Hydrogenase isoenzymes formation protein HypC is a small bacterial protein that helps to assemble the metal centre of hydrogenases. The site considered here poses a mixed chemical problem. Greasy side chains lie beside a pair of positively charged lysines, small residues leave little to grip, and stretches of exposed backbone offer hydrogen bonds to any partner that can reach them. A binder has to answer all of these at once.

Target sequence, HypC: MCLGIPVPVTKILEGGFAEVKIGDTEKKINIAMVPDARVGDYLVLHAGFAITIISAEEAEKTYQMLEEIENGKEIKSIFG

The binder is a nanobody, a single antibody domain that contacts its target mainly through three loops, CDR1, CDR2 and CDR3. Its residues are numbered sequentially along the chain, not by an antibody scheme.

Starting nanobody: QVQLVETGGGLVQAGGSLRLSCAASGSTFSDYDMGWFRQAPGKEREFVATIWSSDGSTYYADSVKGRFTISRDNGKNMVYLQMHSLKPEDTAIYYCAAMDASDPFLDVDDAYWGQGTQVTVSS

Predicted starting complex, target first:
Amino acid sequence: MCLGIPVPVTKILEGGFAEVKIGDTEKKINIAMVPDARVGDYLVLHAGFAITIISAEEAEKTYQMLEEIENGKEIKSIFG
Amino acid sequence: QVQLVETGGGLVQAGGSLRLSCAASGSTFSDYDMGWFRQAPGKEREFVATIWSSDGSTYYADSVKGRFTISRDNGKNMVYLQMHSLKPEDTAIYYCAAMDASDPFLDVDDAYWGQGTQVTVSS
């Protein structure tokens, strides 16, 4: 369902939205649940909504744990 | 393959109330988180309220908290927005949206959208 993989905010938009980078693409997501989100923060998503803000440091820990698994390496490269 | 039709918009005086309805067809309604969004002339579309399919949790934009209530009826494939204490700033086209709950990376623009219903709040 939700893997909990954090994605970085690249741009804050009007209307309660933001752009996030997922692999080589950017997607528009709703940040109404986390209005304090800023560019450079990482977000955990559910169906187009951000539900949690985490720091870049915490996001890196998640990626490091995934890197030790072959599937984790593929997941990290997709999100970049 | 979800079709959404909004109804219930109209002209209302400030302080008044309206109830919007959204009828869904074409797919299993219970697989979708449902939401209401709105767009005023010359502005970007903005989030209003959402109700999750998994547990019925609701979330609201700060500008409508305490005044609007979203609900859903899975037996009738309906979602509703009860609006109270309406303000001129609430004037907009209101859109119902269906968001695939199984897609954690859903782009909001790729949700299913209705055609919208106009709400006009006069001062």

Every structure and every change in binding described below comes from calculation; none was measured at the bench.

On the target, the hydrophobic part of the site includes Phe17, Ile22, Ile29, Leu45 and Phe49. Lys27 and Lys28 supply the positive charge, and Gly15, Ala47 and Gly48 are among the small residues. In the starting model, the nanobody's Asp33 in CDR1 hydrogen-bonds to the target's His46, while Trp52 and Tyr59 in CDR2 cover Met33. Framework residues Phe37 and Phe47 add contacts around Phe17 and Phe49. CDR3 does much of the rest: Phe105 reaches Ile22, Leu106 meets Ala47, Asp107 and Asp109 engage Lys28, and Val108 pairs with Lys28 backbone to backbone. This starting design is the first incumbent, the design against which each candidate is judged.

***

## L106Y

The first candidate replaces Leu106, in CDR3, with tyrosine, and its predicted affinity falls. Leucine rests against the target's Ala47, and the modelled tyrosine does the same, so the listed contacts do not account for the loss. One possible reason is that a larger side chain with a polar hydroxyl suits this small, greasy neighbour less well than leucine. The incumbent stays.

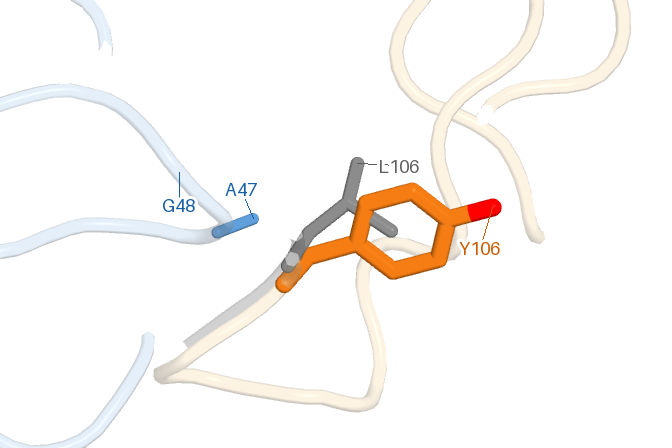
L106Y in close-up, with the old side chain in gray, the new one in orange, and the target's Ala47 and Gly48 in blue. Throughout, dashed lines are the polar contacts of just the one model drawn; some don't hold up in repeat predictions, and the text doesn't count them.

## D100Y

Here Asp100, also in CDR3, becomes tyrosine. Predicted binding is essentially unchanged. The aspartate only grazes the target's Ala47, and the tyrosine gains no firmer hold. Elsewhere, the binder's Val108 loses its contact with Lys28, with no visible effect on the ranking. A side chain that touches so little probably has little to lose or gain. The incumbent is kept.

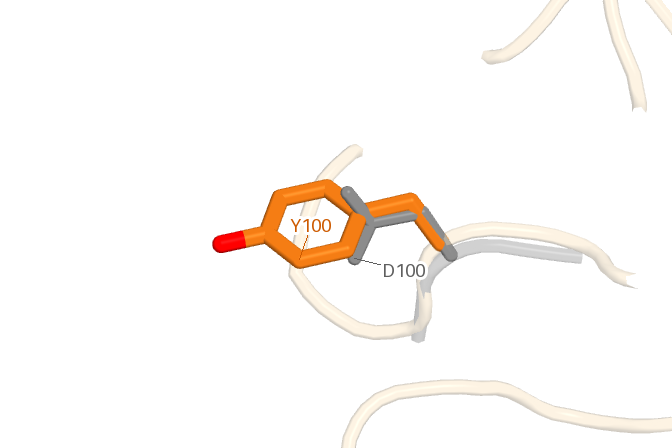
D100Y in close-up, where no target residue is close enough to be drawn.

## D107N

This candidate changes Asp107 of CDR3 to asparagine, a side chain of nearly the same size but without the charge. Predicted affinity falls. The aspartate lies against the target's Lys27 and Lys28, and its side chain hydrogen-bonds to the backbone of Lys28. The asparagine keeps only the contact with Lys27. A negative charge beside two lysines is favorable, and its removal plausibly explains the loss. The incumbent remains in place.

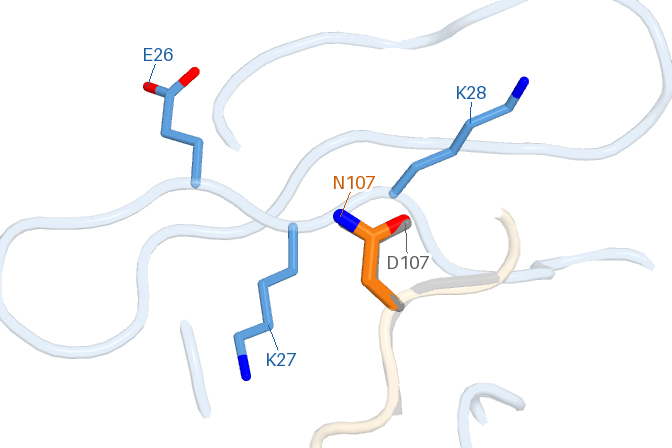
D107N in close-up, with the target's Glu26, Lys27 and Lys28.

## A101I

Ala101, in CDR3, is replaced by isoleucine, and predicted binding becomes stronger. The reported contacts are slim: alanine lightly meets the target's His46 and Ala47, and isoleucine lightly meets Ala47 alone. They do not explain the gain. The larger hydrophobic side chain may bury more greasy surface near Ala47, but that is only an inference. This candidate becomes the incumbent, so the later ones carry Ile101.

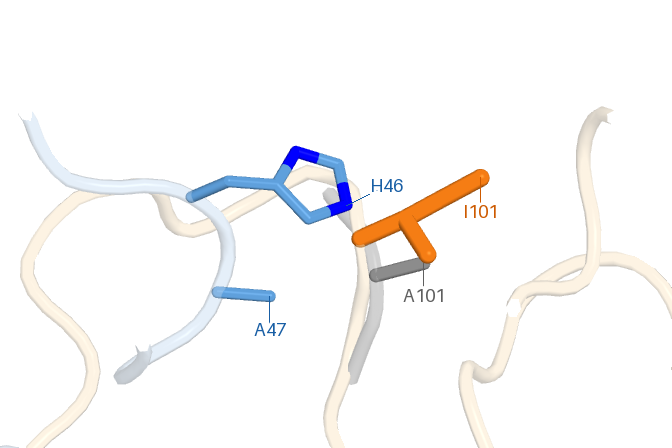
A101I in close-up, with the target's His46 and Ala47.

## D107S

Position 107 is tried again, now with serine in place of aspartate. Predicted affinity drops sharply. Serine still hydrogen-bonds to the backbone of the target's Lys28 and still lies against Lys27, but it no longer covers Lys28. New contacts appear elsewhere, from Met99 to Ala47 and from Val108 to Asn30, without rescuing the candidate. Since the hydrogen bond survives, the missing negative charge is the likelier cause, as it may be for asparagine. The incumbent stands.

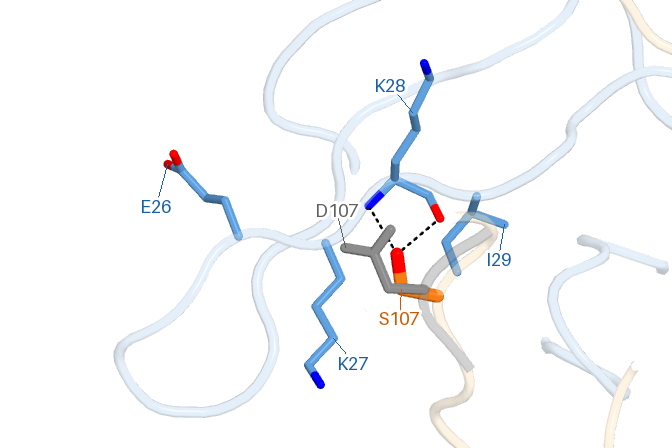
D107S in close-up, with the target's Glu26, Lys27, Lys28 and Ile29.

## I101L

The newly installed Ile101 is exchanged for leucine, which has the same number of carbons in a different branching pattern. The predicted affinity hardly moves. Leucine lightly touches the target's His46 as well as Ala47, where isoleucine touches only Ala47. The binder's Glu44 also meets Glu14, and Val108 meets Gly48. None of this shifts the ranking, perhaps because the two side chains are so alike in size and greasiness. The incumbent keeps isoleucine.

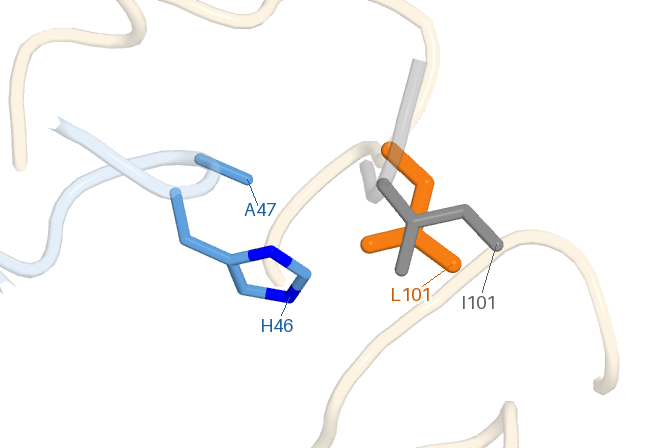
I101L in close-up, with the target's His46 and Ala47.

## Y59F

In CDR2, Tyr59 becomes phenylalanine, an edit that removes a single hydroxyl group. Predicted binding stays about level. The starting model showed this tyrosine hydrogen-bonded to the backbone of the target's Ala32, but the incumbent's model shows only its contact with Met33. Phenylalanine keeps that contact. The aromatic ring, which both residues share, may therefore be what matters here. The incumbent is retained.

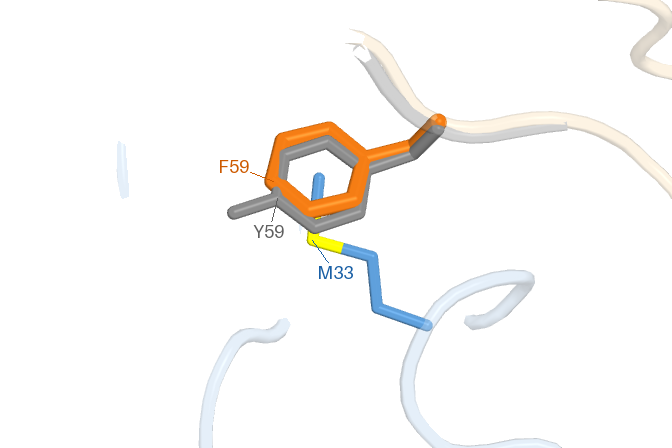
Y59F in close-up, with the target's Met33.

## D107A

Alanine now takes the place of Asp107, removing both the charge and the polar group. Predicted affinity falls. The contact with the target's Lys27 persists, while the contact and hydrogen bond to Lys28 disappear. The neighbouring Asp109 also loses its salt bridge with Lys28. Asp33 and Met99 newly meet Ala47, and Ile101 meets His46, yet these do not make up the difference. Lost negative charge near the lysines again fits the result, although it does not explain why serine fares worse than alanine. The incumbent is unchanged.

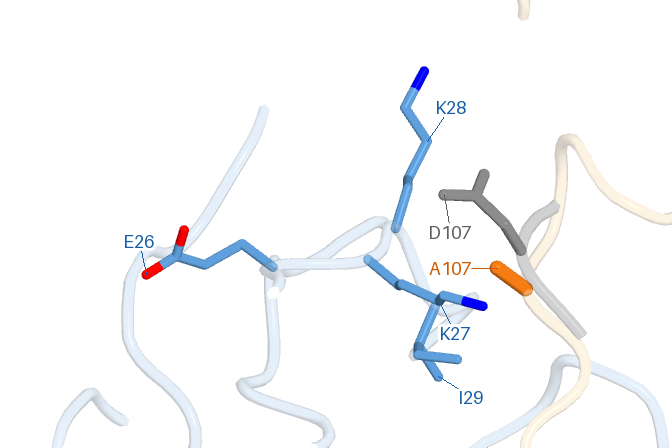
D107A in close-up, with the target's Glu26, Lys27, Lys28 and Ile29.

## I101V

Ile101 is shortened to valine, and the predicted binding is about as strong as before. Both side chains touch the target's Ala47 only lightly, and no other contact is reported to change. Valine is still branched and hydrophobic, which may be enough at this position. The incumbent goes forward with isoleucine.

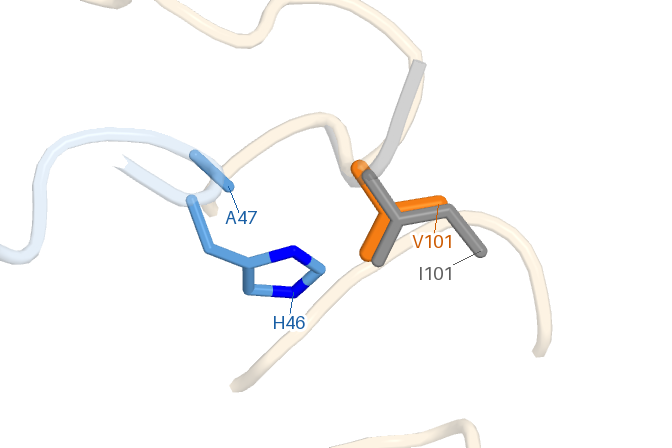
I101V in close-up, with the target's His46 and Ala47.

## D33L

The edit moves to CDR1, where Asp33 becomes leucine. Predicted affinity falls steeply. In the incumbent, the aspartate hydrogen-bonds to the target's His46. Leucine cannot form such a bond through its side chain, and the model does not place this candidate reliably enough to read its contacts. Losing a polar partner for His46 is a reasonable explanation, though not one the model can confirm. The incumbent holds.

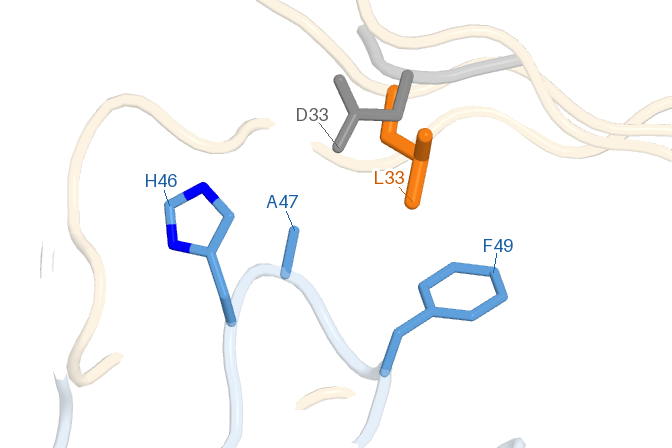
D33L in close-up, with the target's His46, Ala47 and Phe49.

## V108P

Val108, in CDR3, is replaced by proline, and predicted binding becomes much weaker. The valine's side chain lies against the target's Phe17 and Ile29, while its backbone hydrogen-bonds with the backbone of Lys28. For the proline version, no trustworthy placement emerges. Proline's ring stiffens the backbone, which may suit poorly a position that binds partly through its backbone. The incumbent is not displaced.

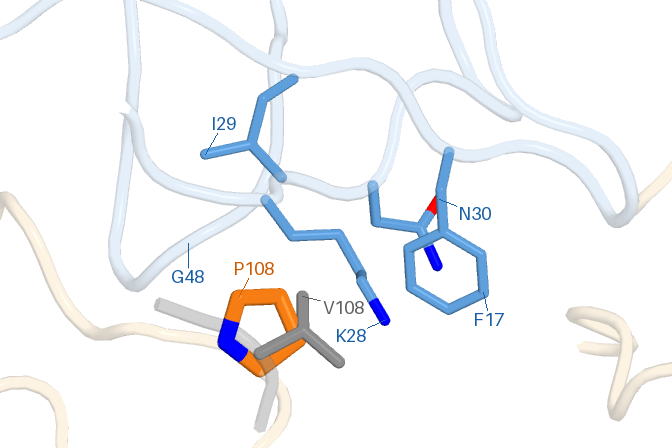
V108P in close-up, with the target's Phe17, Lys28, Ile29, Asn30 and Gly48.

## L106V

Leu106 is edited once more, this time to valine, a slightly smaller hydrophobic residue. Predicted affinity falls sharply. Valine is still modelled against the target's Ala47, just as leucine is, so the contact list offers no explanation for so large a drop. Valine's smaller size may leave the surface less well filled, but this is a tentative reading. The incumbent keeps its leucine.

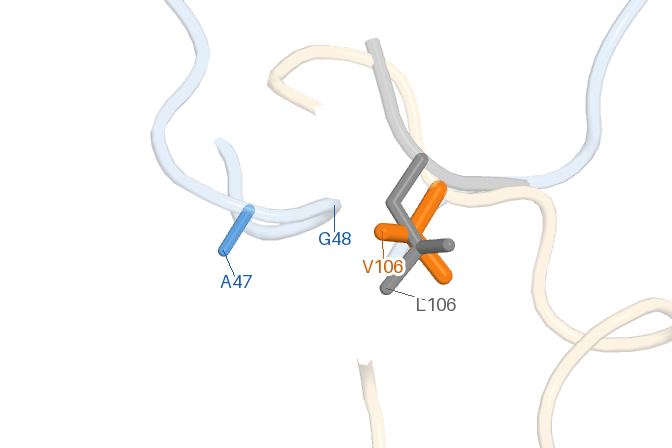
L106V in close-up, with the target's Ala47 and Gly48.

## D109I

Asp109, near the end of CDR3, gives way to isoleucine. The result is much weaker predicted binding. The aspartate forms a salt bridge with the target's Lys28, and an uncharged isoleucine cannot replace it. The candidate's own pose is too uncertain to show what the new side chain does instead. Loss of the charge pairing is the simplest inference. The incumbent continues as before.

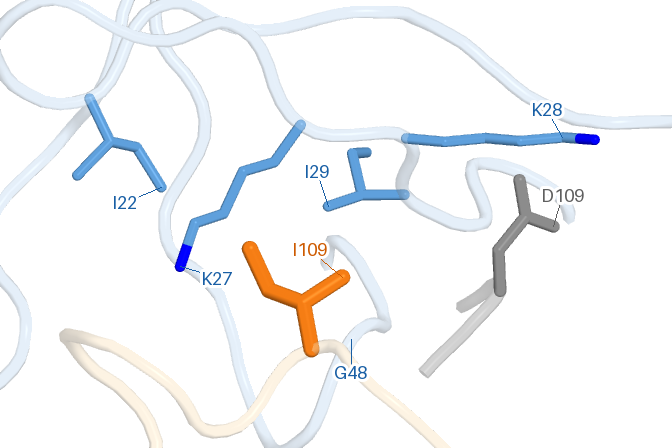
D109I in close-up, with the variant laid onto the earlier design's pose beside the target's Ile22, Lys27, Lys28, Ile29 and Gly48.

## V108N

At position 108, valine is now replaced by asparagine. Predicted affinity drops by a large margin. The incumbent's valine sits against the target's Phe17 and Ile29, both hydrophobic, and its backbone pairs with that of Lys28. No dependable pose is available for the asparagine version, so the fate of those contacts is unknown. A polar side chain is a poor match for greasy neighbours, which probably contributes. The incumbent stays as it is.

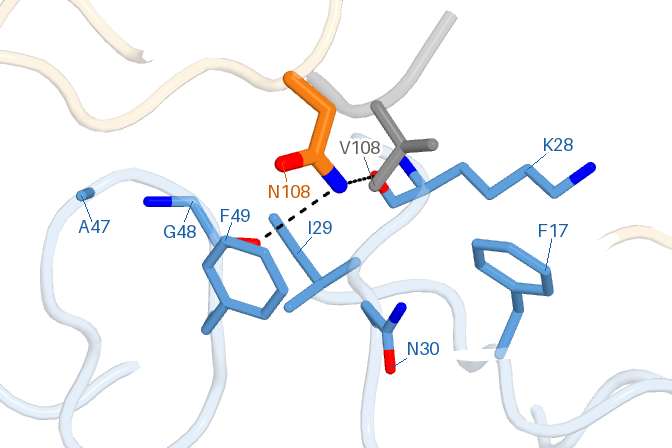
V108N in close-up, with the target's Phe17, Lys28, Ile29, Asn30, Ala47, Gly48 and Phe49.

## L106S

Serine, small and polar, replaces Leu106. Predicted binding is far weaker. Where leucine rests firmly against the target's Ala47, serine makes only slight contact with Ile29, Ala47 and Gly48. The salt bridge between the binder's Asp109 and Lys28 is also missing from the model. Serine offers much less hydrophobic surface than leucine, which is a plausible source of the loss. The incumbent retains Leu106.

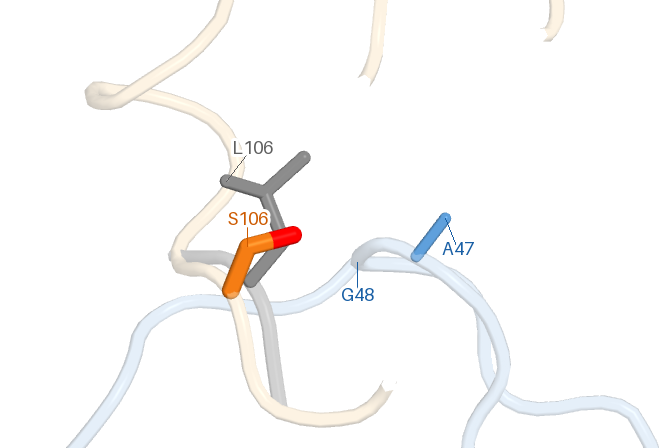
L106S in close-up, with the target's Ala47 and Gly48.

## F105Y

Phe105, in CDR3, becomes tyrosine, gaining a hydroxyl on the same aromatic ring. Predicted affinity rises. The phenylalanine lies against the target's Ile22 and Leu45, and its backbone hydrogen-bonds to Lys27. The tyrosine keeps Ile22 and the backbone bond, exchanges Leu45 for Gly4, and adds a side-chain hydrogen bond to the backbone of Ile5. Nearby, Pro104 now meets Gly4 and Leu45, and Ile101 meets His46. Against these gains, Val108 loses Ile29 and Asp109 loses its salt bridge with Lys28. The added hydrogen bond is a likely contributor to the improvement. This candidate becomes the incumbent.

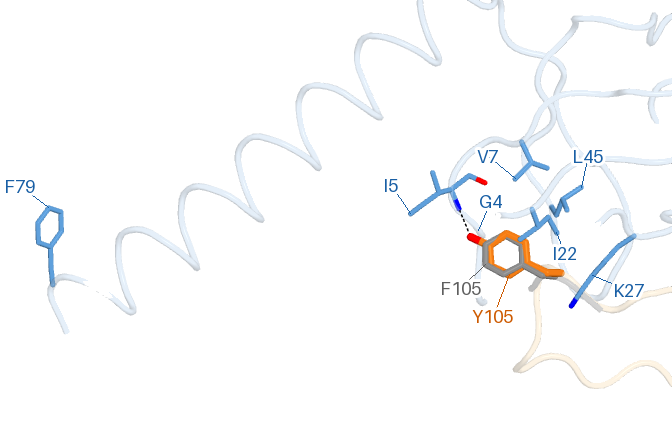
F105Y in close-up, with the target's Gly4, Ile5, Val7, Ile22, Lys27, Leu45 and Phe79.

## The final design

The best design overall is the starting nanobody with A101I + F105Y, and its predicted binding is stronger than that of the start. Confidence in its modelled interface is moderate.

Final nanobody: QVQLVETGGGLVQAGGSLRLSCAASGSTFSDYDMGWFRQAPGKEREFVATIWSSDGSTYYADSVKGRFTISRDNGKNMVYLQMHSLKPEDTAIYYCAAMDISDPYLDVDDAYWGQGTQVTVSS

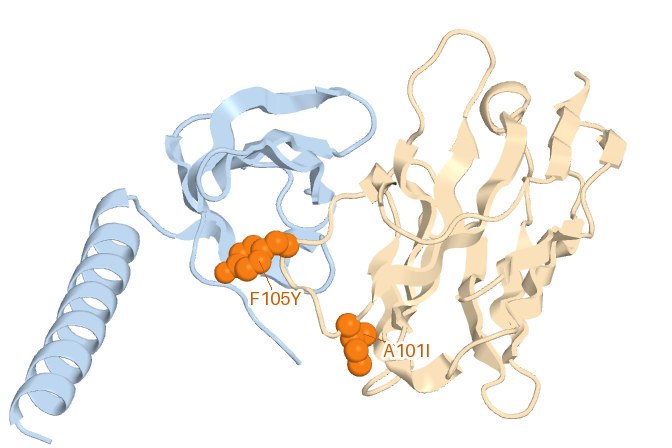
The whole final complex, with the target in pale blue, the binder in pale orange, and the side chains that differ from the start as orange spheres.

## What this target wants from a binder

The predictions favor a CDR3 that combines negative charge, hydrophobic surface and backbone pairing. Position 107 calls for aspartate beside the target's Lys27 and Lys28: asparagine, serine and alanine all weaken predicted binding, even when a hydrogen bond remains. Position 109 also favors aspartate over isoleucine, but its salt bridge with Lys28 is absent from the final model, so its role is less certain.

Position 106 favors leucine against Ala47. Tyrosine, valine and serine are all predicted to be worse, so neither more bulk nor less helps there. Position 108 favors valine, which combines a greasy side chain near Phe17 with a backbone bond to Lys28; proline and asparagine are best avoided. At position 101, a medium-sized hydrophobic residue is favored over alanine, with isoleucine, leucine and valine nearly interchangeable. At 105, an aromatic ring with a hydroxyl is preferred to the plain ring, reaching Ile22 and the backbone of Ile5.

Outside CDR3, position 33 favors aspartate facing His46, and leucine is a poor substitute. Position 59 accepts either tyrosine or phenylalanine against Met33. Position 100 tolerates both aspartate and tyrosine, so it offers little leverage in these predictions.